# Side-chain swaps in a nanobody directed at a nucleotidyltransferase domain

A helix that mixes charged and nonpolar side chains poses a double problem: a binder must cover the nonpolar surface without stripping water from charges that it cannot pair. The N-terminal helix of the target, a nucleotidyltransferase domain from Bacteroidales, presented such a site. Nothing here was measured, as every structure was computed and every binding outcome was inferred from those predictions.

Target sequence: MNRKELVKRLKYMIKSVAPNSQTILYGSEARGEAKQNSDIDILILVDKDTVSPMEEDVITAPIYDLEIETGTIISPIVMTRKAWEAAKRKTVFYYNVMKDGVLL

Starting nanobody (VHH) sequence: EVKLVESGGGLVQPGGSLRLSCAASGFISDLGFTGWYRQTPGKQRDLVADIESSGYIDYGDSVKGRFTISRDNTKNTVYLQMNSLKPEDTAVYYCARWQVVIPKGNFYWGQGTQVTVSS

A model of the two together, with the target as the first chain:
Amino acid sequence: MNRKELVKRLKYMIKSVAPNSQTILYGSEARGEAKQNSDIDILILVDKDTVSPMEEDVITAPIYDLEIETGTIISPIVMTRKAWEAAKRKTVFYYNVMKDGVLL
Amino acid sequence: EVKLVESGGGLVQPGGSLRLSCAASGFISDLGFTGWYRQTPGKQRDLVADIESSGYIDYGDSVKGRFTISRDNTKNTVYLQMNSLKPEDTAVYYCARWQVVIPKGNFYWGQGTQVTVSS
Repeated sequence: MNRKELVKRLKYMIKSVAPNSQTILYGSEARGEAKQNSDIDILILVDKDTVSPMEEDVITAPIYDLEIETGTIISPIVMTRKAWEAAKRKTVFYYNVMKDGVLL
Repeated sequence: EVKLVESGGGLVQPGGSLRLSCAASGFISDLGFTGWYRQTPGKQRDLVADIESSGYIDYGDSVKGRFTISRDNTKNTVYLQMNSLKPEDTAVYYCARWQVVIPKGNFYWGQGTQVTVSS
């Protein structure tokens, strides 16, 4: 399976269900260190004040369908841009994503 | 719902050139990519080149610098210019498009066109 192609499919599937979002690839895939069975880690930033569980499900359901289709574990995190910016300079997760993350 | 028709394959000597065309008809969404894959007998299909809706282009390592993908959106056609052809480029070349029509993504494949590089 071509992991570059899978990441590209993720990019466009997320754009289809959340057109005003930004998606950041991070972790081993973003660093070029992924192995065949590594997770694909993505952070999805939405331009809303809050995101409900139902709104989150709209975004993640097609991702989980793609996970089932391809047999590759995809680990999405959905956050508002406001919450992400509030984490700036406060969490190790924020620094790790900013260090190695790739905007899709 | 998407139909892809390849043309331009054939027999060529090493060092020669060919240009493949892939004409798409049916509903073409703004969310996807179209490209070329090739397959030799007994092997998996390998990416040769693709072009995303955004315009970003990706090439397989073995063809970088020799092949160029381009598109004409007015004709819904994607082209592959293949220069400096080598015997190892011999394969069936398939046009493929992946696109999203909410909420599903689907692949569409052409019938394939044979490219043979031989003296």

Numbering ran sequentially along each chain and followed no antibody scheme. In the starting model, binder D50 and E52 in CDR2 formed salt bridges with target K8 and K11, respectively. Binder L31 in CDR1 and W98 and V100 in CDR3 covered the patch formed by target Y12, M13 and S16, while binder F33 and F107 lay against target E5 and R9. Each mutant was compared with the template, meaning the best design at that point.

## E52Q

E52Q rendered the binder less sticky toward the target in the prediction. In CDR2, E52 had rested against target K8 and Y12, formed a salt bridge with K11 and hydrogen-bonded to Y12. The mutant could not be placed reliably on the target. Because glutamine keeps roughly the shape of glutamate, the result suggested that the negative charge mattered.

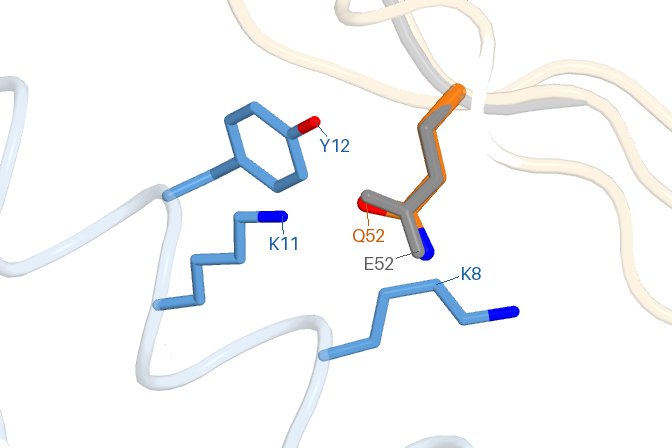
E52Q laid onto the template's pose, with the old side chain in gray, the new one in orange and target K8, K11 and Y12 in blue. Dashes in these pictures mark polar contacts in a single prediction; the text goes by what most predictions agree on, which may be fewer bonds.

## P103F

The P103F swap helped predicted binding. In CDR3, P103 had only grazed target M13 and P62, whereas F103 packed against target S16 and V17. Neighboring binder I102 lost its contact with S16, but the nonpolar surface covered by the aromatic ring probably outweighed that loss. This mutant became the template.

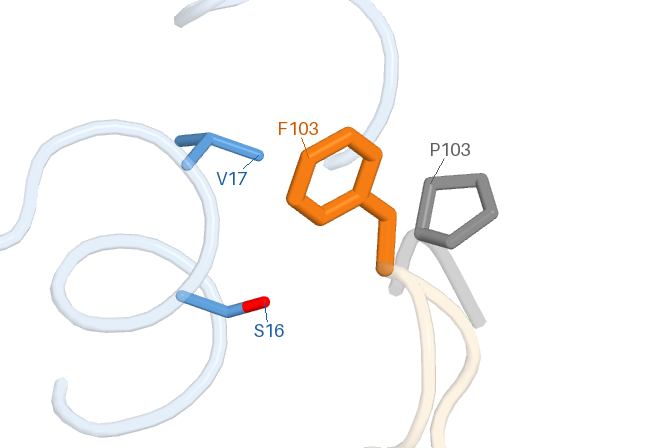
P103F with target S16 and V17.

## S54Y

With S54Y, the binder ranked about level with the template in predicted binding. S54 in CDR2 had hydrogen-bonded to target Y12. The tyrosine lay against target K11, Y12 and K15, with a backbone hydrogen bond to Y12. The added packing may have merely offset the loss of the serine's polar contact, and the swap was not kept.

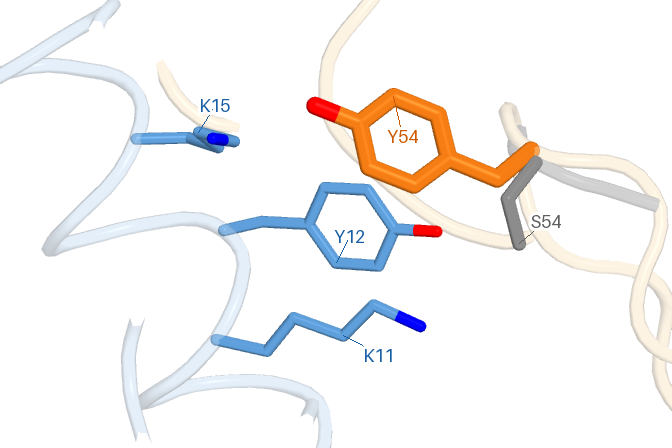
S54Y with target K11, Y12 and K15.

## W98F

W98F gave a worse predicted binder. The CDR3 tryptophan had spanned target R9, Y12 and M13. Phenylalanine still reached R9 and M13 but not Y12, and the hydrogen bond from binder S54 to Y12 also disappeared. The smaller ring apparently filled this stretch less well than the indole, and W98 was retained.

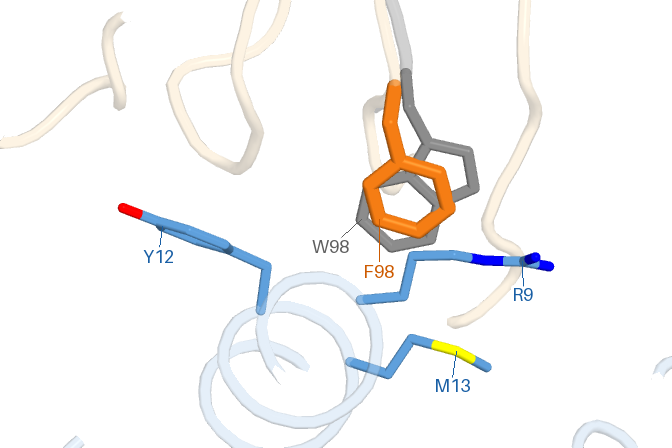
W98F with target R9, Y12 and M13.

## S54D

Binding after S54D was tentatively predicted to improve. Like the serine, the CDR2 aspartate hydrogen-bonded to target Y12, and it added a salt bridge with target K11. Elsewhere, binder F107 lost contact with target R9. The gain plausibly came from pairing with the lysine while preserving the hydrogen bond. The template now carried P103F+S54D.

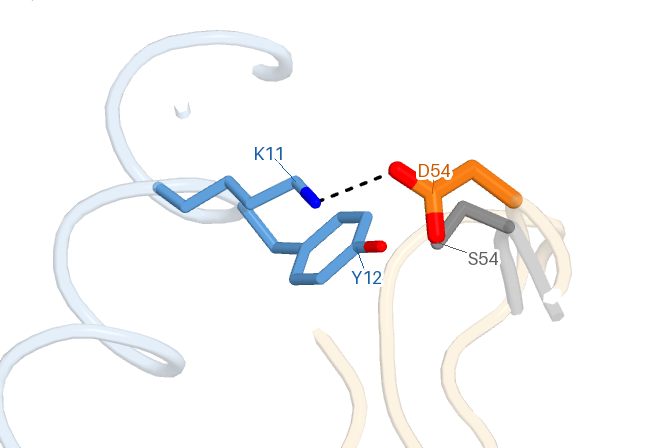
S54D with target K11 and Y12.

## G105M

Per the model, G105M probably lowered affinity for the target, and by a wide margin. G105 in CDR3 had made only glancing contact with target M13, and the mutant had no dependable pose. A methionine may have lacked room, or the loop may have needed a backbone conformation that favors glycine. The contacts did not settle this, and G105 stayed.

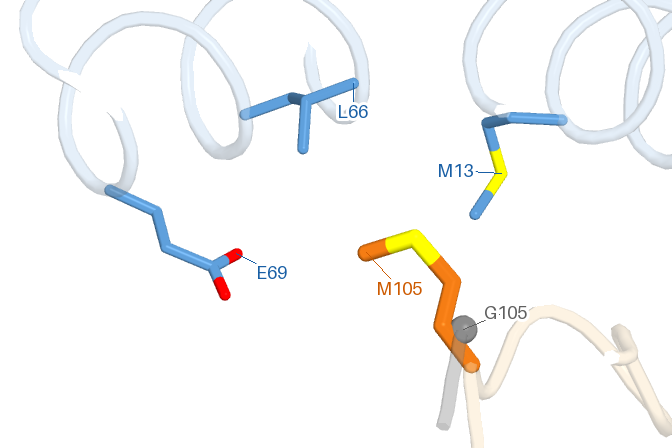
G105M with target M13, L66 and E69.

## L31I

L31I made the modelled binder far less sticky toward the target. L31 in CDR1 had packed against target Y12 and S16, and no convincing arrangement emerged with isoleucine. These isomers are similarly nonpolar, but isoleucine branches closer to the backbone, which pointed to a requirement for shape. The swap was discarded.

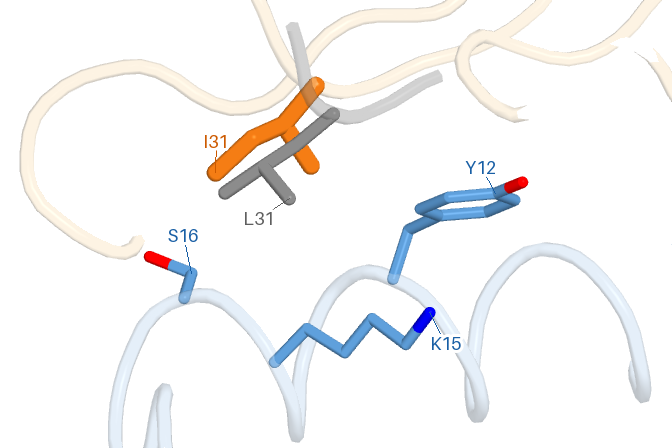
L31I with target Y12, K15 and S16.

## W98L

The W98L swap severely hurt predicted binding. Whereas W98 in CDR3 had covered target R9, Y12 and M13, the leucine mutant could not be positioned with confidence. The penalty exceeded that of phenylalanine, consistent with a need for a broad, flat ring. The template was unchanged.

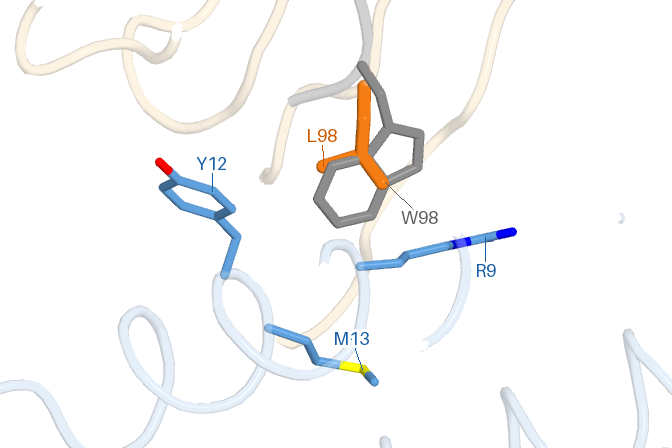
W98L with target R9, Y12 and M13.

## F107E

With F107E, the binder ranked above the template in predicted binding. In the template, F107 in CDR3 had packed only against target E5. Glutamate formed a salt bridge with target R9, although it also brought a negative charge close to E5. Attraction to the arginine apparently outweighed that repulsion, and the template became P103F+S54D+F107E.

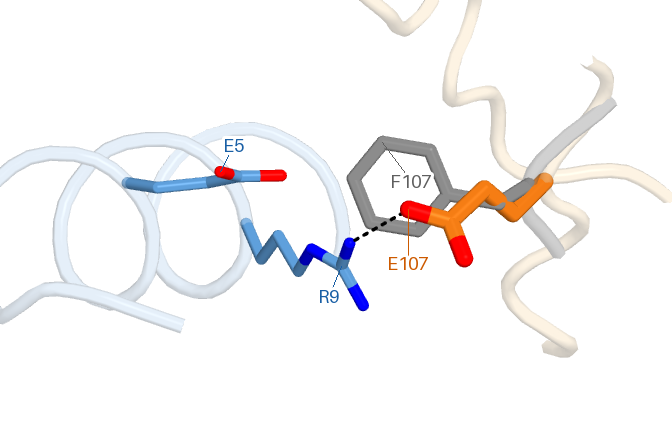
F107E with target E5 and R9.

## W98M

W98M gave a far worse predicted binder. In the new template, W98 in CDR3 lay against target R9 and M13 but no longer against Y12. Even so, its replacement by methionine left no trustworthy pose. A flexible nonpolar chain seemed unable to stand in for the rigid indole, and the swap was dropped.

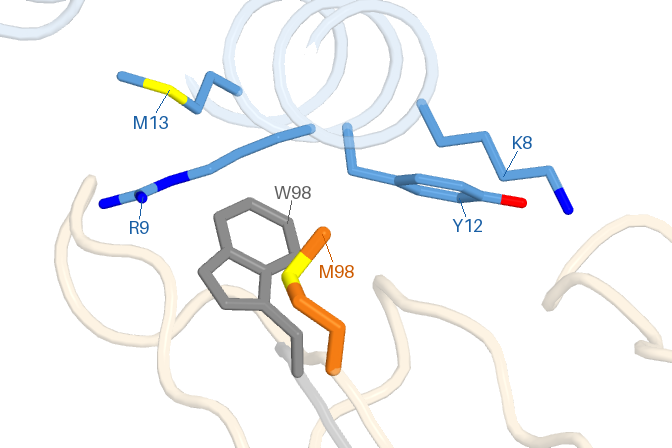
W98M with target K8, R9, Y12 and M13.

## V100H

Binding after V100H was predicted to fall sharply. V100 in CDR3 had nestled among target Y12, M13 and S16, and the mutant's placement was uncertain. Histidine is larger and more polar than valine and probably fitted this nonpolar contact poorly. V100 was retained.

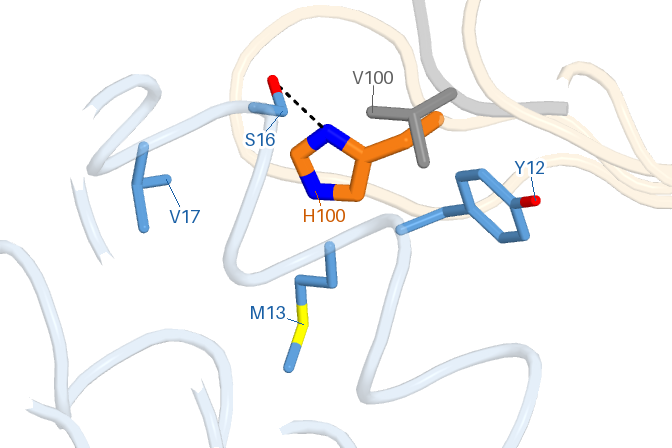
V100H with target Y12, M13, S16 and V17.

## D54E

Per the model, D54E probably left affinity about the same. D54 in CDR2 had paired with target K11 and hydrogen-bonded to Y12. The longer glutamate paired with both K11 and K15, packed against Y12 and made a backbone hydrogen bond to it. Binder D58 also gained a salt bridge with target K8. Exposed ion pairs often barely repay the cost of ordering flexible side chains, which might explain the tie. The template kept D54.

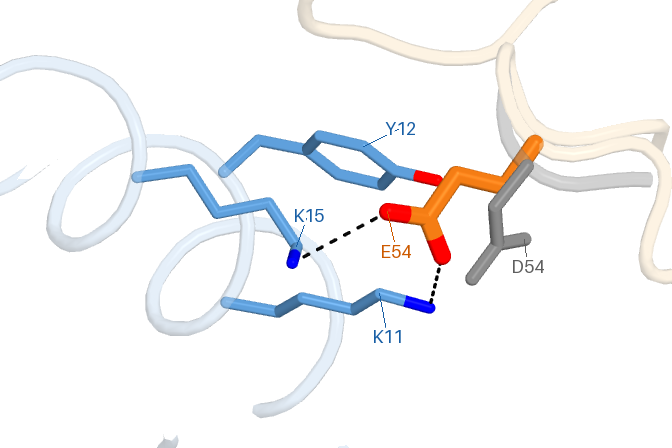
D54E with target K11, Y12 and K15.

## E52G

E52G left the binder far less sticky toward the target in the prediction. Glycine removed the CDR2 side chain that had paired with target K11, hydrogen-bonded to Y12 and packed against K8 and Y12. No reliable complex was obtained. The loss was larger than with glutamine, suggesting that the bulk and hydrogen bonding of E52 contributed alongside its charge. E52 stayed.

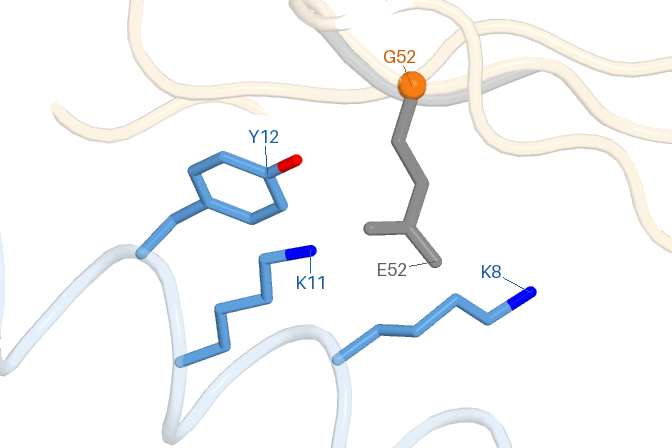
E52G laid onto the template's pose, with target K8, K11 and Y12.

## V100R

The V100R swap greatly weakened predicted binding. It put a long, charged side chain where the CDR3 valine had met target Y12, M13 and S16, and the model found no secure pose. As with histidine, size and polarity were likely causes, perhaps compounded by the positive charge of the helix. The swap was not carried forward.

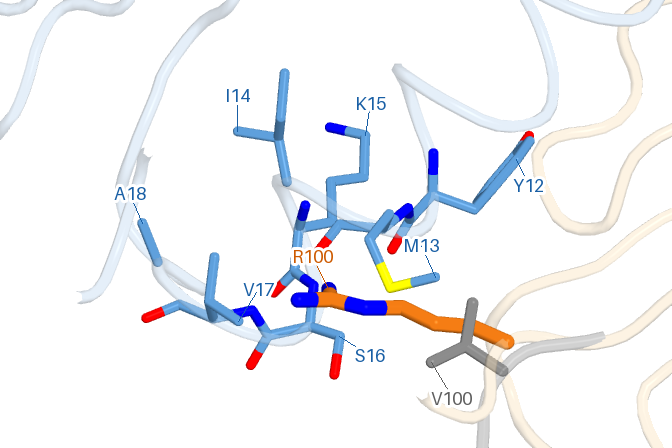
V100R laid onto the template's pose, with target residues Y12 through A18.

## D50E

With D50E, the binder ranked below the template in predicted binding. Either acid at this CDR2 position formed a salt bridge with target K8, but glutamate also approached the like charge of target E5. Elsewhere, binder D58 paired with K8, binder W98 regained target Y12, and binder E107 was no longer close to E5. These shifts looked favorable, so the contacts explained the result only in part, with the new repulsion one possible cause. D50 was retained.

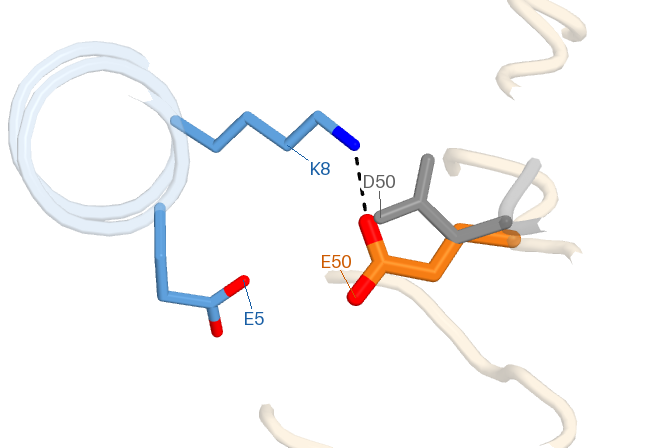
D50E with target E5 and K8.

## L31Q

L31Q gave a worse predicted binder. Glutamine in CDR1 touched target Y12 and S16 just as leucine had, but its polar amide was presumably less suited to that contact. The penalty was milder than with isoleucine, perhaps because glutamine, like leucine, is unbranched at the beta carbon. The template kept L31.

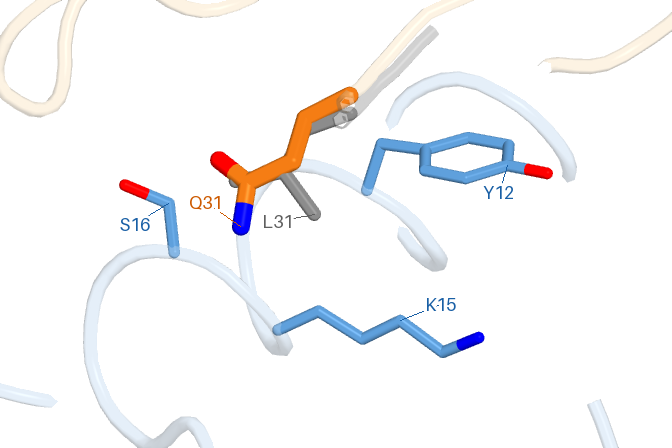
L31Q with target Y12, K15 and S16.

## S53L

Binding after S53L was tentatively predicted to decline. S53 in CDR2 had only brushed target Y12, and leucine found no consistent partner. Binder F33 gained packing against Y12, binder Y37 a hydrogen bond to target E5, and binder D58 a salt bridge with target K8. However, binder D54 lost its hydrogen bond to Y12. That loss, or a shift in the loop, may have outweighed the gains. The swap was not kept.

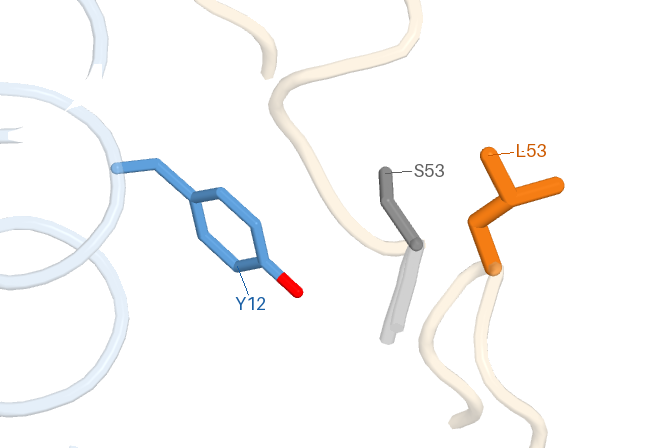
S53L with target Y12.

## The final design and what the predictions favored

The best design overall was P103F+S54D+F107E. It ranked far above the starting nanobody in predicted binding, and its interface was modelled with moderate confidence.

Final nanobody sequence: EVKLVESGGGLVQPGGSLRLSCAASGFISDLGFTGWYRQTPGKQRDLVADIESDGYIDYGDSVKGRFTISRDNTKNTVYLQMNSLKPEDTAVYYCARWQVVIFKGNEYWGQGTQVTVSS

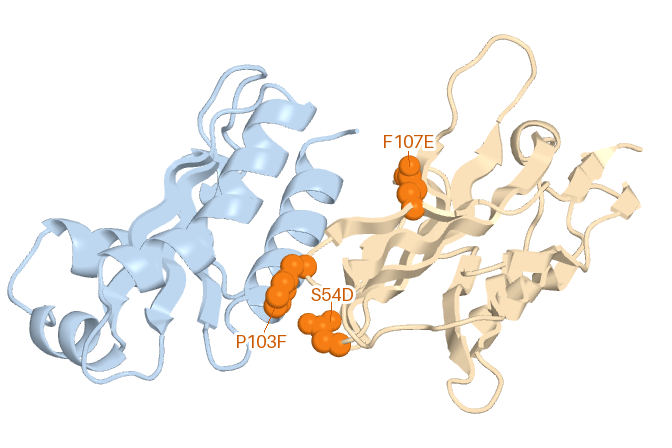
The whole final complex, with the target in pale blue, the binder in pale orange and the side chains that differ from the start as orange spheres.

The predictions favored a closely fitted nonpolar center. Binder position 98 called for tryptophan against target R9 and M13, position 100 for a compact valine among Y12, M13 and S16, and position 31 for leucine against Y12 and S16. Phenylalanine at binder position 103 extended this surface to target V17. Binder F33 lay across target E5, K8 and R9 but was never varied.

Around that center, the predictions favored acids matched to the basic residues of the helix. Binder D50 paired with target K8, binder E52 and D54 with target K11, and binder E107 with target R9, while the untested binder D58 reached target K4. E52 and D54 also hydrogen-bonded to target Y12. Position 54 accepted either acid, whereas position 50 preferred the shorter one.

On the binder, the predictions argued against shrinking W98, neutralizing or removing the side chain of E52, placing large polar residues at 100, and introducing beta branching or polarity at 31. Bulky replacements for S53 and G105 were also disfavored, although both residues hardly met the target. Extra contacts alone did not ensure better predicted binding, which appeared to depend on each side chain matching its part of the helix in shape, reach and charge.